User: The target is a winged helix-turn-helix domain-containing protein from Microbacterium: MPVYAVPSLSPEVERAINVLGANAARLAVLGFIARHPGSLVSEIAEGTGLAVGTVKIHVSALTALEVLDPDPAVSVPYADRRGRHTRYTARVDALTAHYRDLGKLLGLTK

The starting binder is an antibody Fv: VH: QVQLVQSGAEVKKPGSSVKVSCKASGGNLLDYPISWVRQAPGQGLEWMGGIAPLLGLINYAQKFQGRVTITADESSAYMELSSLRSEDTAVYYCATSGPGSSYWVAGYWGQGTLVTVSS VL: DIQMTQSPSTLSASVGDRVTITCRASQNVIRQVAWYQQKPGKAPNLLIYKASNLHTGVPSRFSGSGSGTEFTLTISSLQPDDLATYYCQQNLWAGTFGQGTKVEVK

Structure prediction before any mutation:
Amino acid sequence: MPVYAVPSLSPEVERAINVLGANAARLAVLGFIARHPGSLVSEIAEGTGLAVGTVKIHVSALTALEVLDPDPAVSVPYADRRGRHTRYTARVDALTAHYRDLGKLLGLTK
Amino acid sequence: QVQLVQSGAEVKKPGSSVKVSCKASGGNLLDYPISWVRQAPGQGLEWMGGIAPLLGLINYAQKFQGRVTITADESSAYMELSSLRSEDTAVYYCATSGPGSSYWVAGYWGQGTLVTVSS
Amino acid sequence: DIQMTQSPSTLSASVGDRVTITCRASQNVIRQVAWYQQKPGKAPNLLIYKASNLHTGVPSRFSGSGSGTEFTLTISSLQPDDLATYYCQQNLWAGTFGQGTKVEVK
């Protein structure tokens, strides 16, 4: 089998792919939160039809990619959370930037 | 830096409609959410609705549902208010969230458009 | 729609005073609250977003705090230029504004 060269993409484009293009479940989770700010994992799972465990994986990944804001923040120690469940909002500016980075890759102006 | 320029003042009769435009310079208006906010004379700010074109979102305040239509293209946003009444006399602002803000935050404002509704 | 109740409606303070304006949301809005300053005849200006983040170019005497349903705008040392009306806004669902607080400098 021939070995194919992997295209070299900028870090910005690779990040945009991880947010928007890598996974249908991740995109469904992200889209739900963007339209329903402040959602709990249970609400996201119900609205997307995904299992709670799947939603947890994707909100964790999207938070690490800096496109979701959890409340309480990830940095808040477990003891200080007082049993509160995390609610998520989307960073609209980050999403817009990722969308634009993919557009630039595709030769779309902007 | 985005600069927002709105269409000029209008005088309208009760029962008619008004369409106010908002044009961007120095950026792409559709990159960020766009809000419409009005202020009646001597009164506070009232959010009417907004559009986030890249997210496929249009949201209207309950008070204006059924009377307001918000649209946008690449360079301009529009707000149309129908079935006008005298209490709709106000200055109408467009605003965009811009970078570093979230959702319906109004980081950058147009100059305002006075709409007067009188018989 | 989420209601925002702002207090006080009017306040008078001396230059150098610490000024506090509060805003209560009818529902949990997390930290999705912004504060605006409006001078007569002008469009409002954003001061604070996400409850506590200072907007670019805003003097450091302005600060914001709160989460959930209770939010505060503080001016640590009131200046003559701070004569204005101040509005809170929740932006979790729609963009509901408080009714405003007129700040008068004695």
């Amino acid at each position: 089998m021939p070995v194919y060269a992997v295209p070299s993409l900028s870090p910005e484009v690779e990040r945009a792919i991880n947010v928007l293009g890598a996974n249908a479940a991740r995109l469904a989770v992200l889209g739900f939160i963007a339209r329903h700010p402040g959602s709990l994992v249970s609400e996201i799972a119900e609205g997307t039809g995904l299992a709670v465990g799947t939603v947890k994986i994707h909100v964790s990944a999207l938070t690490a990619l800096e496109v979701l804001d959890p409340d309480p923040a990830v940095s808040v120690p477990y003891a200080d959370r007082r049993g509160r469940h995390t609610r998520y909002t989307a960073r609209v500016d980050a999403l817009t930037a990722h969308y634009r980075d993919l557009g630039k890759l595709l030769g779309l102006t902007k | 830096q985005v600069q927002l320029v709105q269409s000029g003042a209008e005088v309208k009769k009760p029962g008619s409609s008004v369409k106010v435009s908002c044009k961007a310079s120095g950026g792409n208006l559709l990159d960020y959410p766009i809000s419409w906010v009005r202020q009646a004379p001597g009164q506070g700010l009232e959010w009417m609705g907004g559009i986030a074109p890249l997210l496929g979102l249009i949201n209207y305040a309950q008070k204006f549902q059924g009377r307001v239509t918000i649209t946008a293209d690449e360079s301009s946003a529009y707000m149309e208010l129908s079935s006008l009444r005298s209490e709709d006399t106000a200055v109408y602002y467009c605003a965009t969230s811009g970078p570093g803000s979230s959702y319906w935050v109004a980081g950058y404002w147009g100059q305002g458009t006075l709409v007067t509704v009188s018989s | 729609d989420i209601q925002m109740t702002q207090s006080p409606s009017t306040l008078s303070a001396s230059v150098g005073d610490r000024v506090t304006i509060t805003c209560r949301a009818s529902q949990n809005v997390i930290r999705q609250v912004a504060w605006y300053q409006q001078k007569p005849g002008k469009a409002p200006n954003l001061l604070i977003y996400k409850a506590s983040n200072l907007h670019t170019g805003v003097p450091s005497r302005f600060s914001g705090s709160g989460s959930g349903t209770e939010f505060t705008l503080t001016i640590s040392s009131l200046q003559p230029d701070d004569l204005a009306t101040y509005y809170c806004q929740q932006n979790l669902w729609a963009g509901t504004f408080g009714q405003g607080t007129k700040v008068e400098v004695k």

Where is the site?

Advisor: It spans target helix residues Ala34, Arg35 and several from Val92 to Arg100, strand residues including Asp69, Asp71, Arg87 and Thr89, and loop residues such as Pro37 and Arg91. Numbering is sequential along each chain, and VH or VL marks the binder's residues. All structures and outcomes here are computed, with no experimental confirmation.

User: The first design changes VH aspartate 31 to asparagine and VL tryptophan 93 to aspartate. VH Asp31 salt-bridges target Arg100 and hydrogen-bonds Thr96, while VL Trp93 rests on target Pro37. Does the binder become less sticky?

Advisor: Yes, it is predicted to be far less sticky, with no reliable pose. Losing the charge, the aromatic ring or both may be responsible.

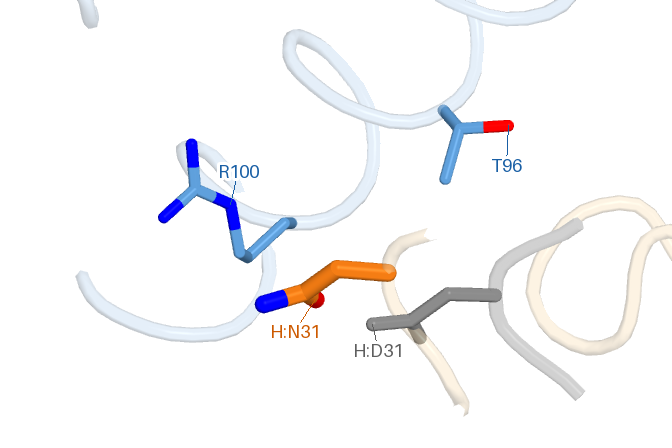
VH aspartate 31 to asparagine near target Thr96 and Arg100, with the old side chain gray, the new one orange and target residues blue. Throughout, dashed lines are the polar contacts of just the one model drawn; some don't hold up in repeat predictions, and the text doesn't count them.

User: Do VL arginine 31 to phenylalanine and VL leucine 92 to tyrosine hurt binding? The arginine grazes target Asp71, and the leucine lies against Pro37.

Advisor: Yes, predicted binding suffers badly, and the placement becomes uncertain. Phenylalanine offers the aspartate no complementary charge, and tyrosine may crowd Pro37.

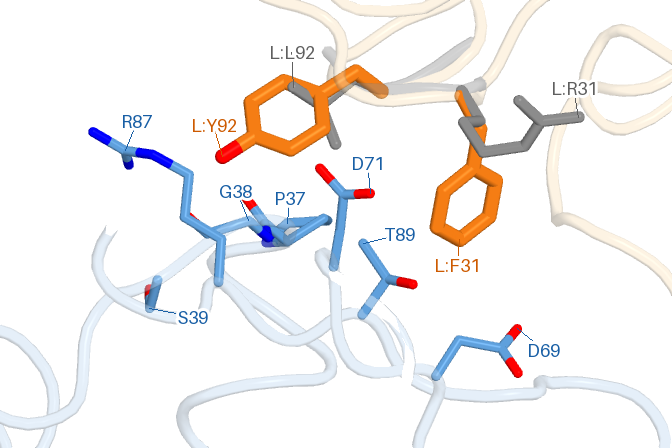
VL arginine 31 to phenylalanine and leucine 92 to tyrosine, overlaid on the earlier pose near target Asp71 and Pro37.

User: VH Gly100 hydrogen-bonds target Asp93 through its backbone. Would VH glycine 100 to glutamate beat the running best?

Advisor: Probably not; it is predicted to fall far short, without a dependable pose. A side chain may not fit here, and an acidic one could also repel Asp93.

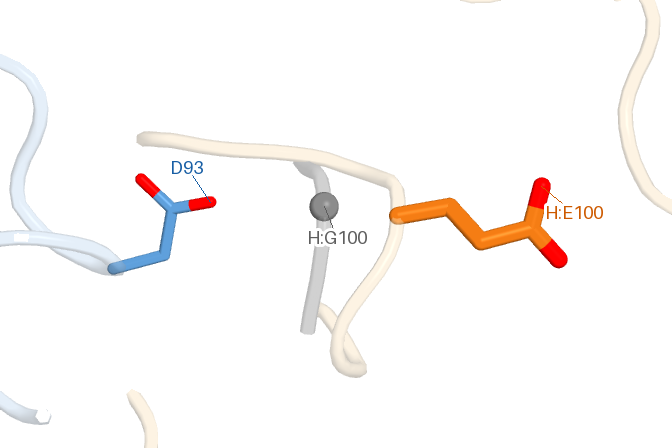
VH glycine 100 to glutamate beside target Asp93.

User: I need to at least match the running best. Take VH aspartate 31 to glutamate, VH glycine 100 to histidine and VL leucine 92 to methionine, where the originals contact target Thr96 and Arg100, Asp93, and Pro37, respectively. Does that clear the bar?

Advisor: No, predicted binding falls far below it, with no convincing pose. Glutamate keeps the charge, so crowding at VH 100 is a plausible cause, though no change is isolated.

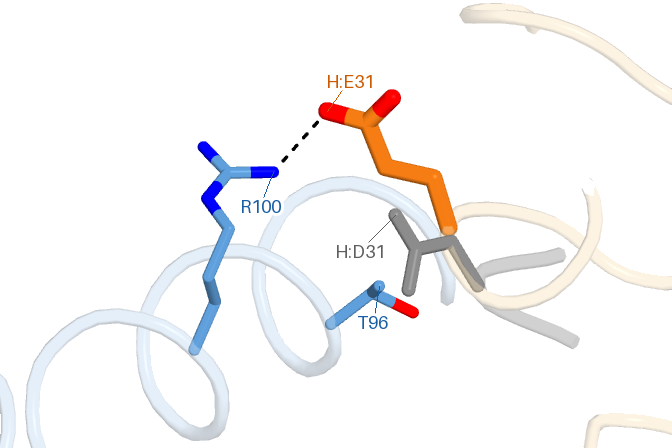
VH aspartate 31 to glutamate near target Thr96 and Arg100.

User: VH Pro33 sits against target Val92. Is the binder less sticky with VH proline 33 to asparagine?

Advisor: Yes, it is predicted to be less sticky, and its position is unclear. Proline's compact, rigid ring probably suits the valine and the loop better.

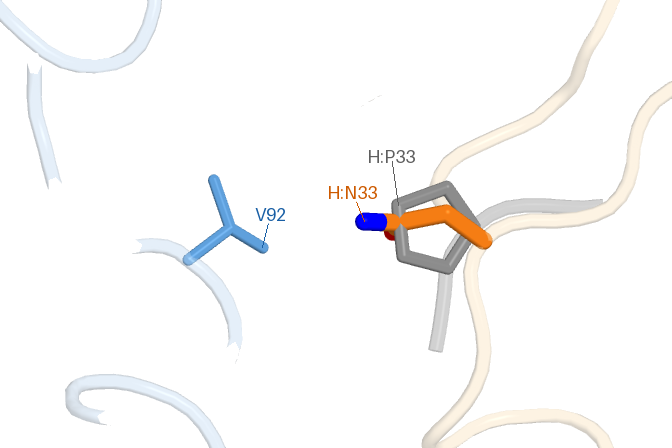
VH proline 33 to asparagine beside target Val92.

User: Does VH leucine 57 to proline hurt? The leucine only brushes target Ala34 and Arg35.

Advisor: Yes, predicted binding drops sharply, with no trustworthy pose. Such light contacts hardly explain that; proline may distort CDR-H2.

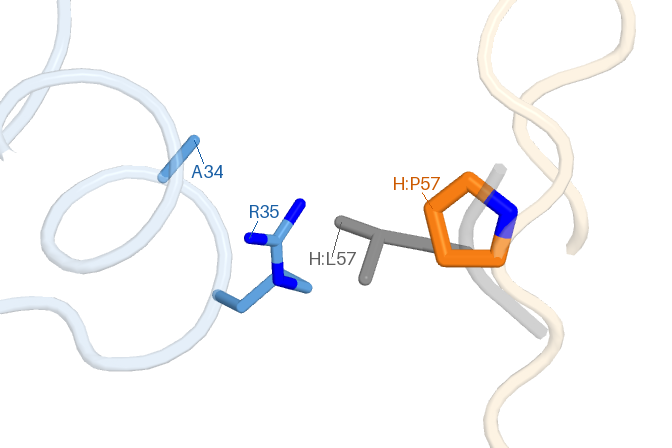
VH leucine 57 to proline, overlaid on the earlier pose near target Ala34 and Arg35.

User: Consider VH tyrosine 32 to serine, VH glycine 107 to alanine and VL glycine 95 to serine. The tyrosine leans on target Asp93, and neither glycine makes lasting contact. Would this beat the running best?

Advisor: Probably not; it is expected to fall short, and its pose is unresolved. Removing the ring may cost packing, but the glycine changes could matter too.

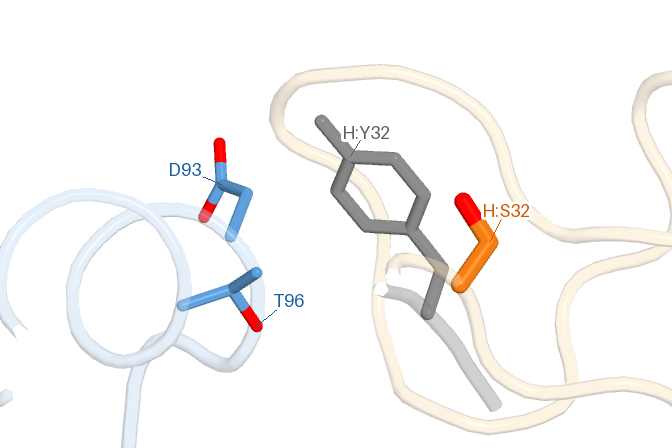
VH tyrosine 32 to serine near target Asp93 and Thr96.

User: VH Ala106 has no consistent target contact. Does VH alanine 106 to serine at least equal the running best?

Advisor: Yes, they are predicted to be about even. Serine also stays clear of the target, so its hydroxyl seems to add little. The starting design remains the running best.

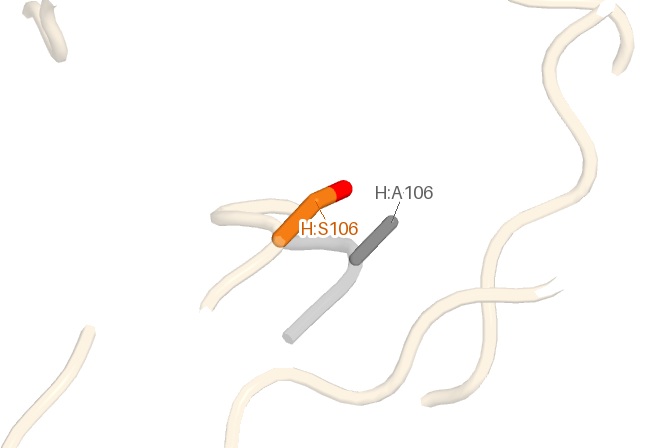
VH alanine 106 to serine, with no target residue close enough to draw.

User: What about VH serine 101 to lysine with VL leucine 92 to glycine? The serine skims target Asp93, and the leucine covers Pro37. Is the binder less sticky?

Advisor: Yes, predicted binding weakens, and no clear pose emerges. Lysine may be too long, or glycine may leave Pro37 uncovered.

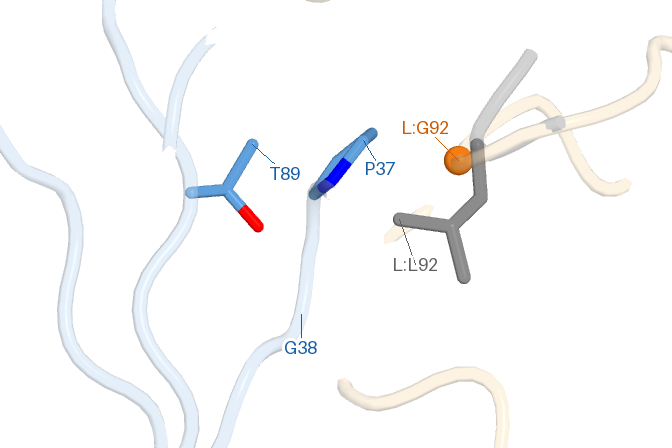
VL leucine 92 to glycine near target Pro37, Gly38 and Thr89.

User: Does VH leucine 57 to isoleucine hurt, given the leucine's faint contact with target Ala34 and Arg35?

Advisor: No, it is predicted to help, and it becomes the running best. VH Ile57 packs against target Arg35, perhaps because its branching better fits the arginine's nonpolar stem.

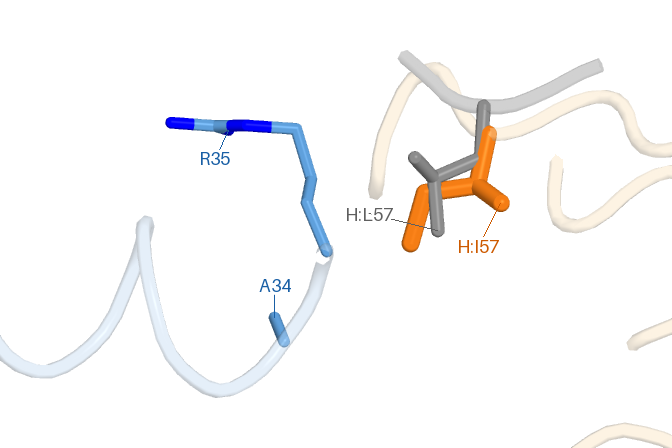
VH leucine 57 to isoleucine beside target Ala34 and Arg35.

User: Now take VH serine 101 to aspartate, VH tyrosine 103 to glutamine and VL lysine 50 to arginine. The serine grazes target Val92 and Asp93. The tyrosine hydrogen-bonds Ala34's backbone and packs against Ala34 and Val92. The lysine salt-bridges Asp69, near the like-charged Arg91. Would this beat the running best?

Advisor: Probably not; it is predicted to trail far behind, with no settled pose. Lost aromatic packing, an acid near Asp93 or a bulkier cation near Arg91 could each contribute.

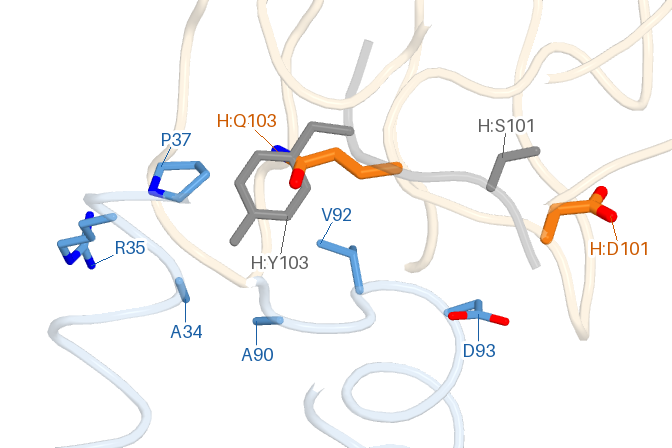
VH tyrosine 103 to glutamine and serine 101 to aspartate near target Ala34, Val92 and Asp93.

User: Do VH leucine 30 to aspartate, VL isoleucine 30 to asparagine and VL glutamine 32 to threonine together match the running best? The leucine has no regular contact, the isoleucine rests against target Asp71 and Arg87, and the glutamine brushes Thr89.

Advisor: No, predicted binding is far weaker, and the pose is uncertain. VL 30 may need a hydrophobic side chain, though the other changes could share the blame.

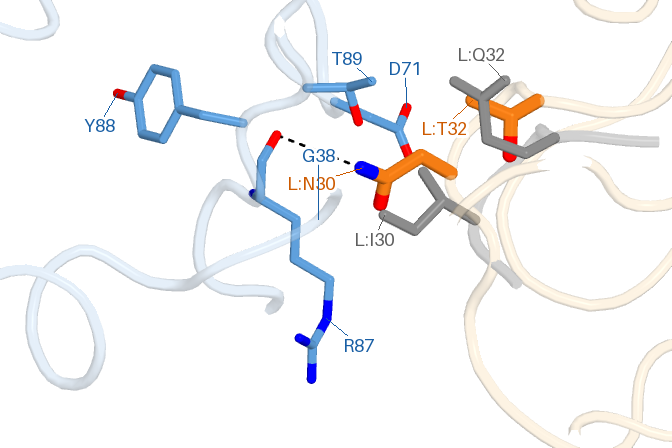
VL isoleucine 30 to asparagine and glutamine 32 to threonine near target Asp71, Arg87 and Thr89.

User: Is the binder less sticky with VH serine 97 to glycine, VH proline 99 to serine and VL isoleucine 30 to leucine? Only the isoleucine makes steady contact, with target Asp71 and Arg87.

Advisor: No, it is predicted to be stickier, and all three carry forward. VL Leu30 keeps both contacts, VH Ser99 just reaches target Asp93, and VH Gly97 stays out of contact. That explains little; a more flexible CDR-H3 may settle better.

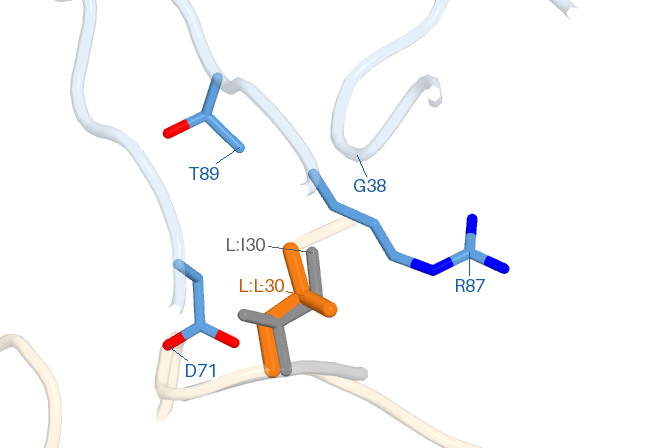
VL isoleucine 30 to leucine near target Asp71 and Arg87.

User: Do VH proline 33 to isoleucine, VH isoleucine 57 to leucine and VH serine 99 to proline hurt? In the running best, the proline meets target Val92, the isoleucine only skims Ala34 and Arg35, and the serine grazes Asp93.

Advisor: Yes, predicted binding declines, although those contacts persist. VL Arg31 gains a salt bridge to target Asp71, while VH Asp31 loses its backbone hydrogen bond to Thr96. Two changes undo earlier ones, so VH Ile33 cannot be singled out.

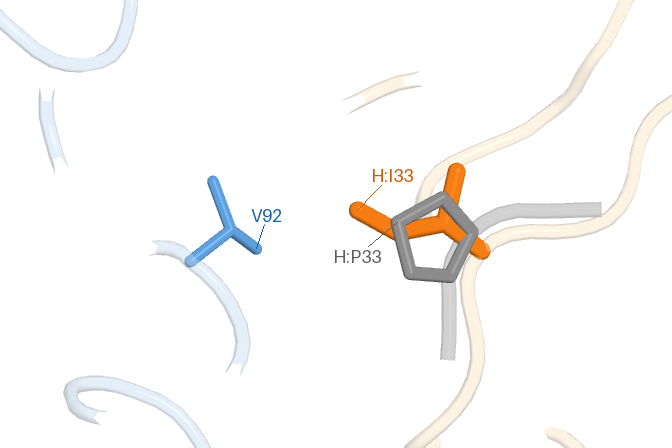
VH proline 33 to isoleucine beside target Val92.

User: Would VH leucine 55 to phenylalanine with VH glycine 107 to alanine beat the running best? The leucine touches target Val92 and hydrogen-bonds Arg35 through its backbone; the glycine has no stable contact.

Advisor: Most likely yes, by the prediction, and both carry forward. VH Phe55 keeps those contacts and reaches target Leu95, while VH Ala107 makes none. VL Arg31 salt-bridges target Asp71, though VH Asp31 lets go of Thr96 and VH Pro33 of Val92. Wider hydrophobic coverage may explain the gain, but the ring is not tested alone.

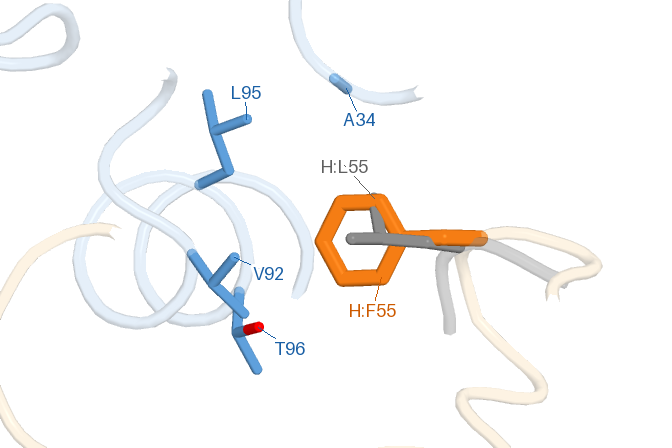
VH leucine 55 to phenylalanine near target Val92 and Leu95.

User: Do VH leucine 54 to alanine and VH serine 101 to methionine at least match that? The leucine packs against target Thr96 and Tyr99, and the serine now hydrogen-bonds Asp69 and Thr89 and touches Arg91.

Advisor: No, predicted binding falls far short, with no credible pose. Alanine probably leaves a gap, and methionine cannot replace the hydroxyl's bonds.

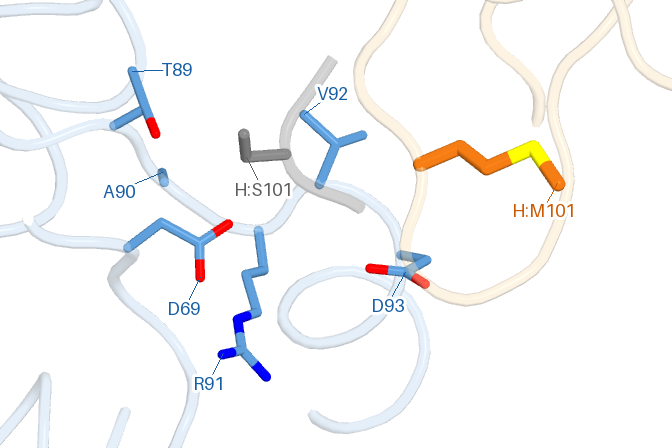
VH serine 101 to methionine, overlaid on the earlier pose near target Asp69, Thr89 and Arg91.

User: Which design is best overall?

Advisor: The one with VH Phe55, Ile57, Gly97, Ser99 and Ala107, plus VL Leu30: VH: QVQLVQSGAEVKKPGSSVKVSCKASGGNLLDYPISWVRQAPGQGLEWMGGIAPLFGIINYAQKFQGRVTITADESSAYMELSSLRSEDTAVYYCATGGSGSSYWVAAYWGQGTLVTVSS VL: DIQMTQSPSTLSASVGDRVTITCRASQNVLRQVAWYQQKPGKAPNLLIYKASNLHTGVPSRFSGSGSGTEFTLTISSLQPDDLATYYCQQNLWAGTFGQGTKVEVK

It is predicted to bind far better than the start, with moderate confidence in the interface.

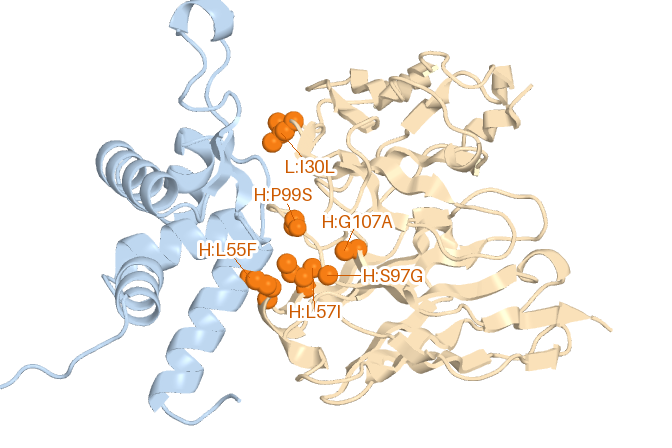
The final complex, with the target pale blue, the binder pale orange and side chains that differ from the start as orange spheres.

User: What does this target want from a binder?

Advisor: The predictions favor hydrophobic cover for its helical face: VH Leu54 on target Thr96 and Tyr99, VH Phe55 on Val92 and Leu95, and VH Tyr103 on Val92, hydrogen-bonded to Ala34's backbone. They also favor VL Leu92 and Trp93 on target Pro37, VL Leu30 against Asp71 and Arg87, and isoleucine at VH 57.

Opposite charges pair VH Asp31 with target Arg100, VL Arg31 with Asp71, and VL Lys50 with Asp69. Small residues suit CDR-H3, where VH Gly100 bonds to target Asp93 and VH Ser101 to Asp69 and Thr89.

The clearest things to avoid are glutamate at VH 100, proline at VH 57 and asparagine at VH 33. Enlarging VH Ser101 or making the hydrophobic contacts smaller or polar also looks unfavorable, though that evidence comes from combined changes.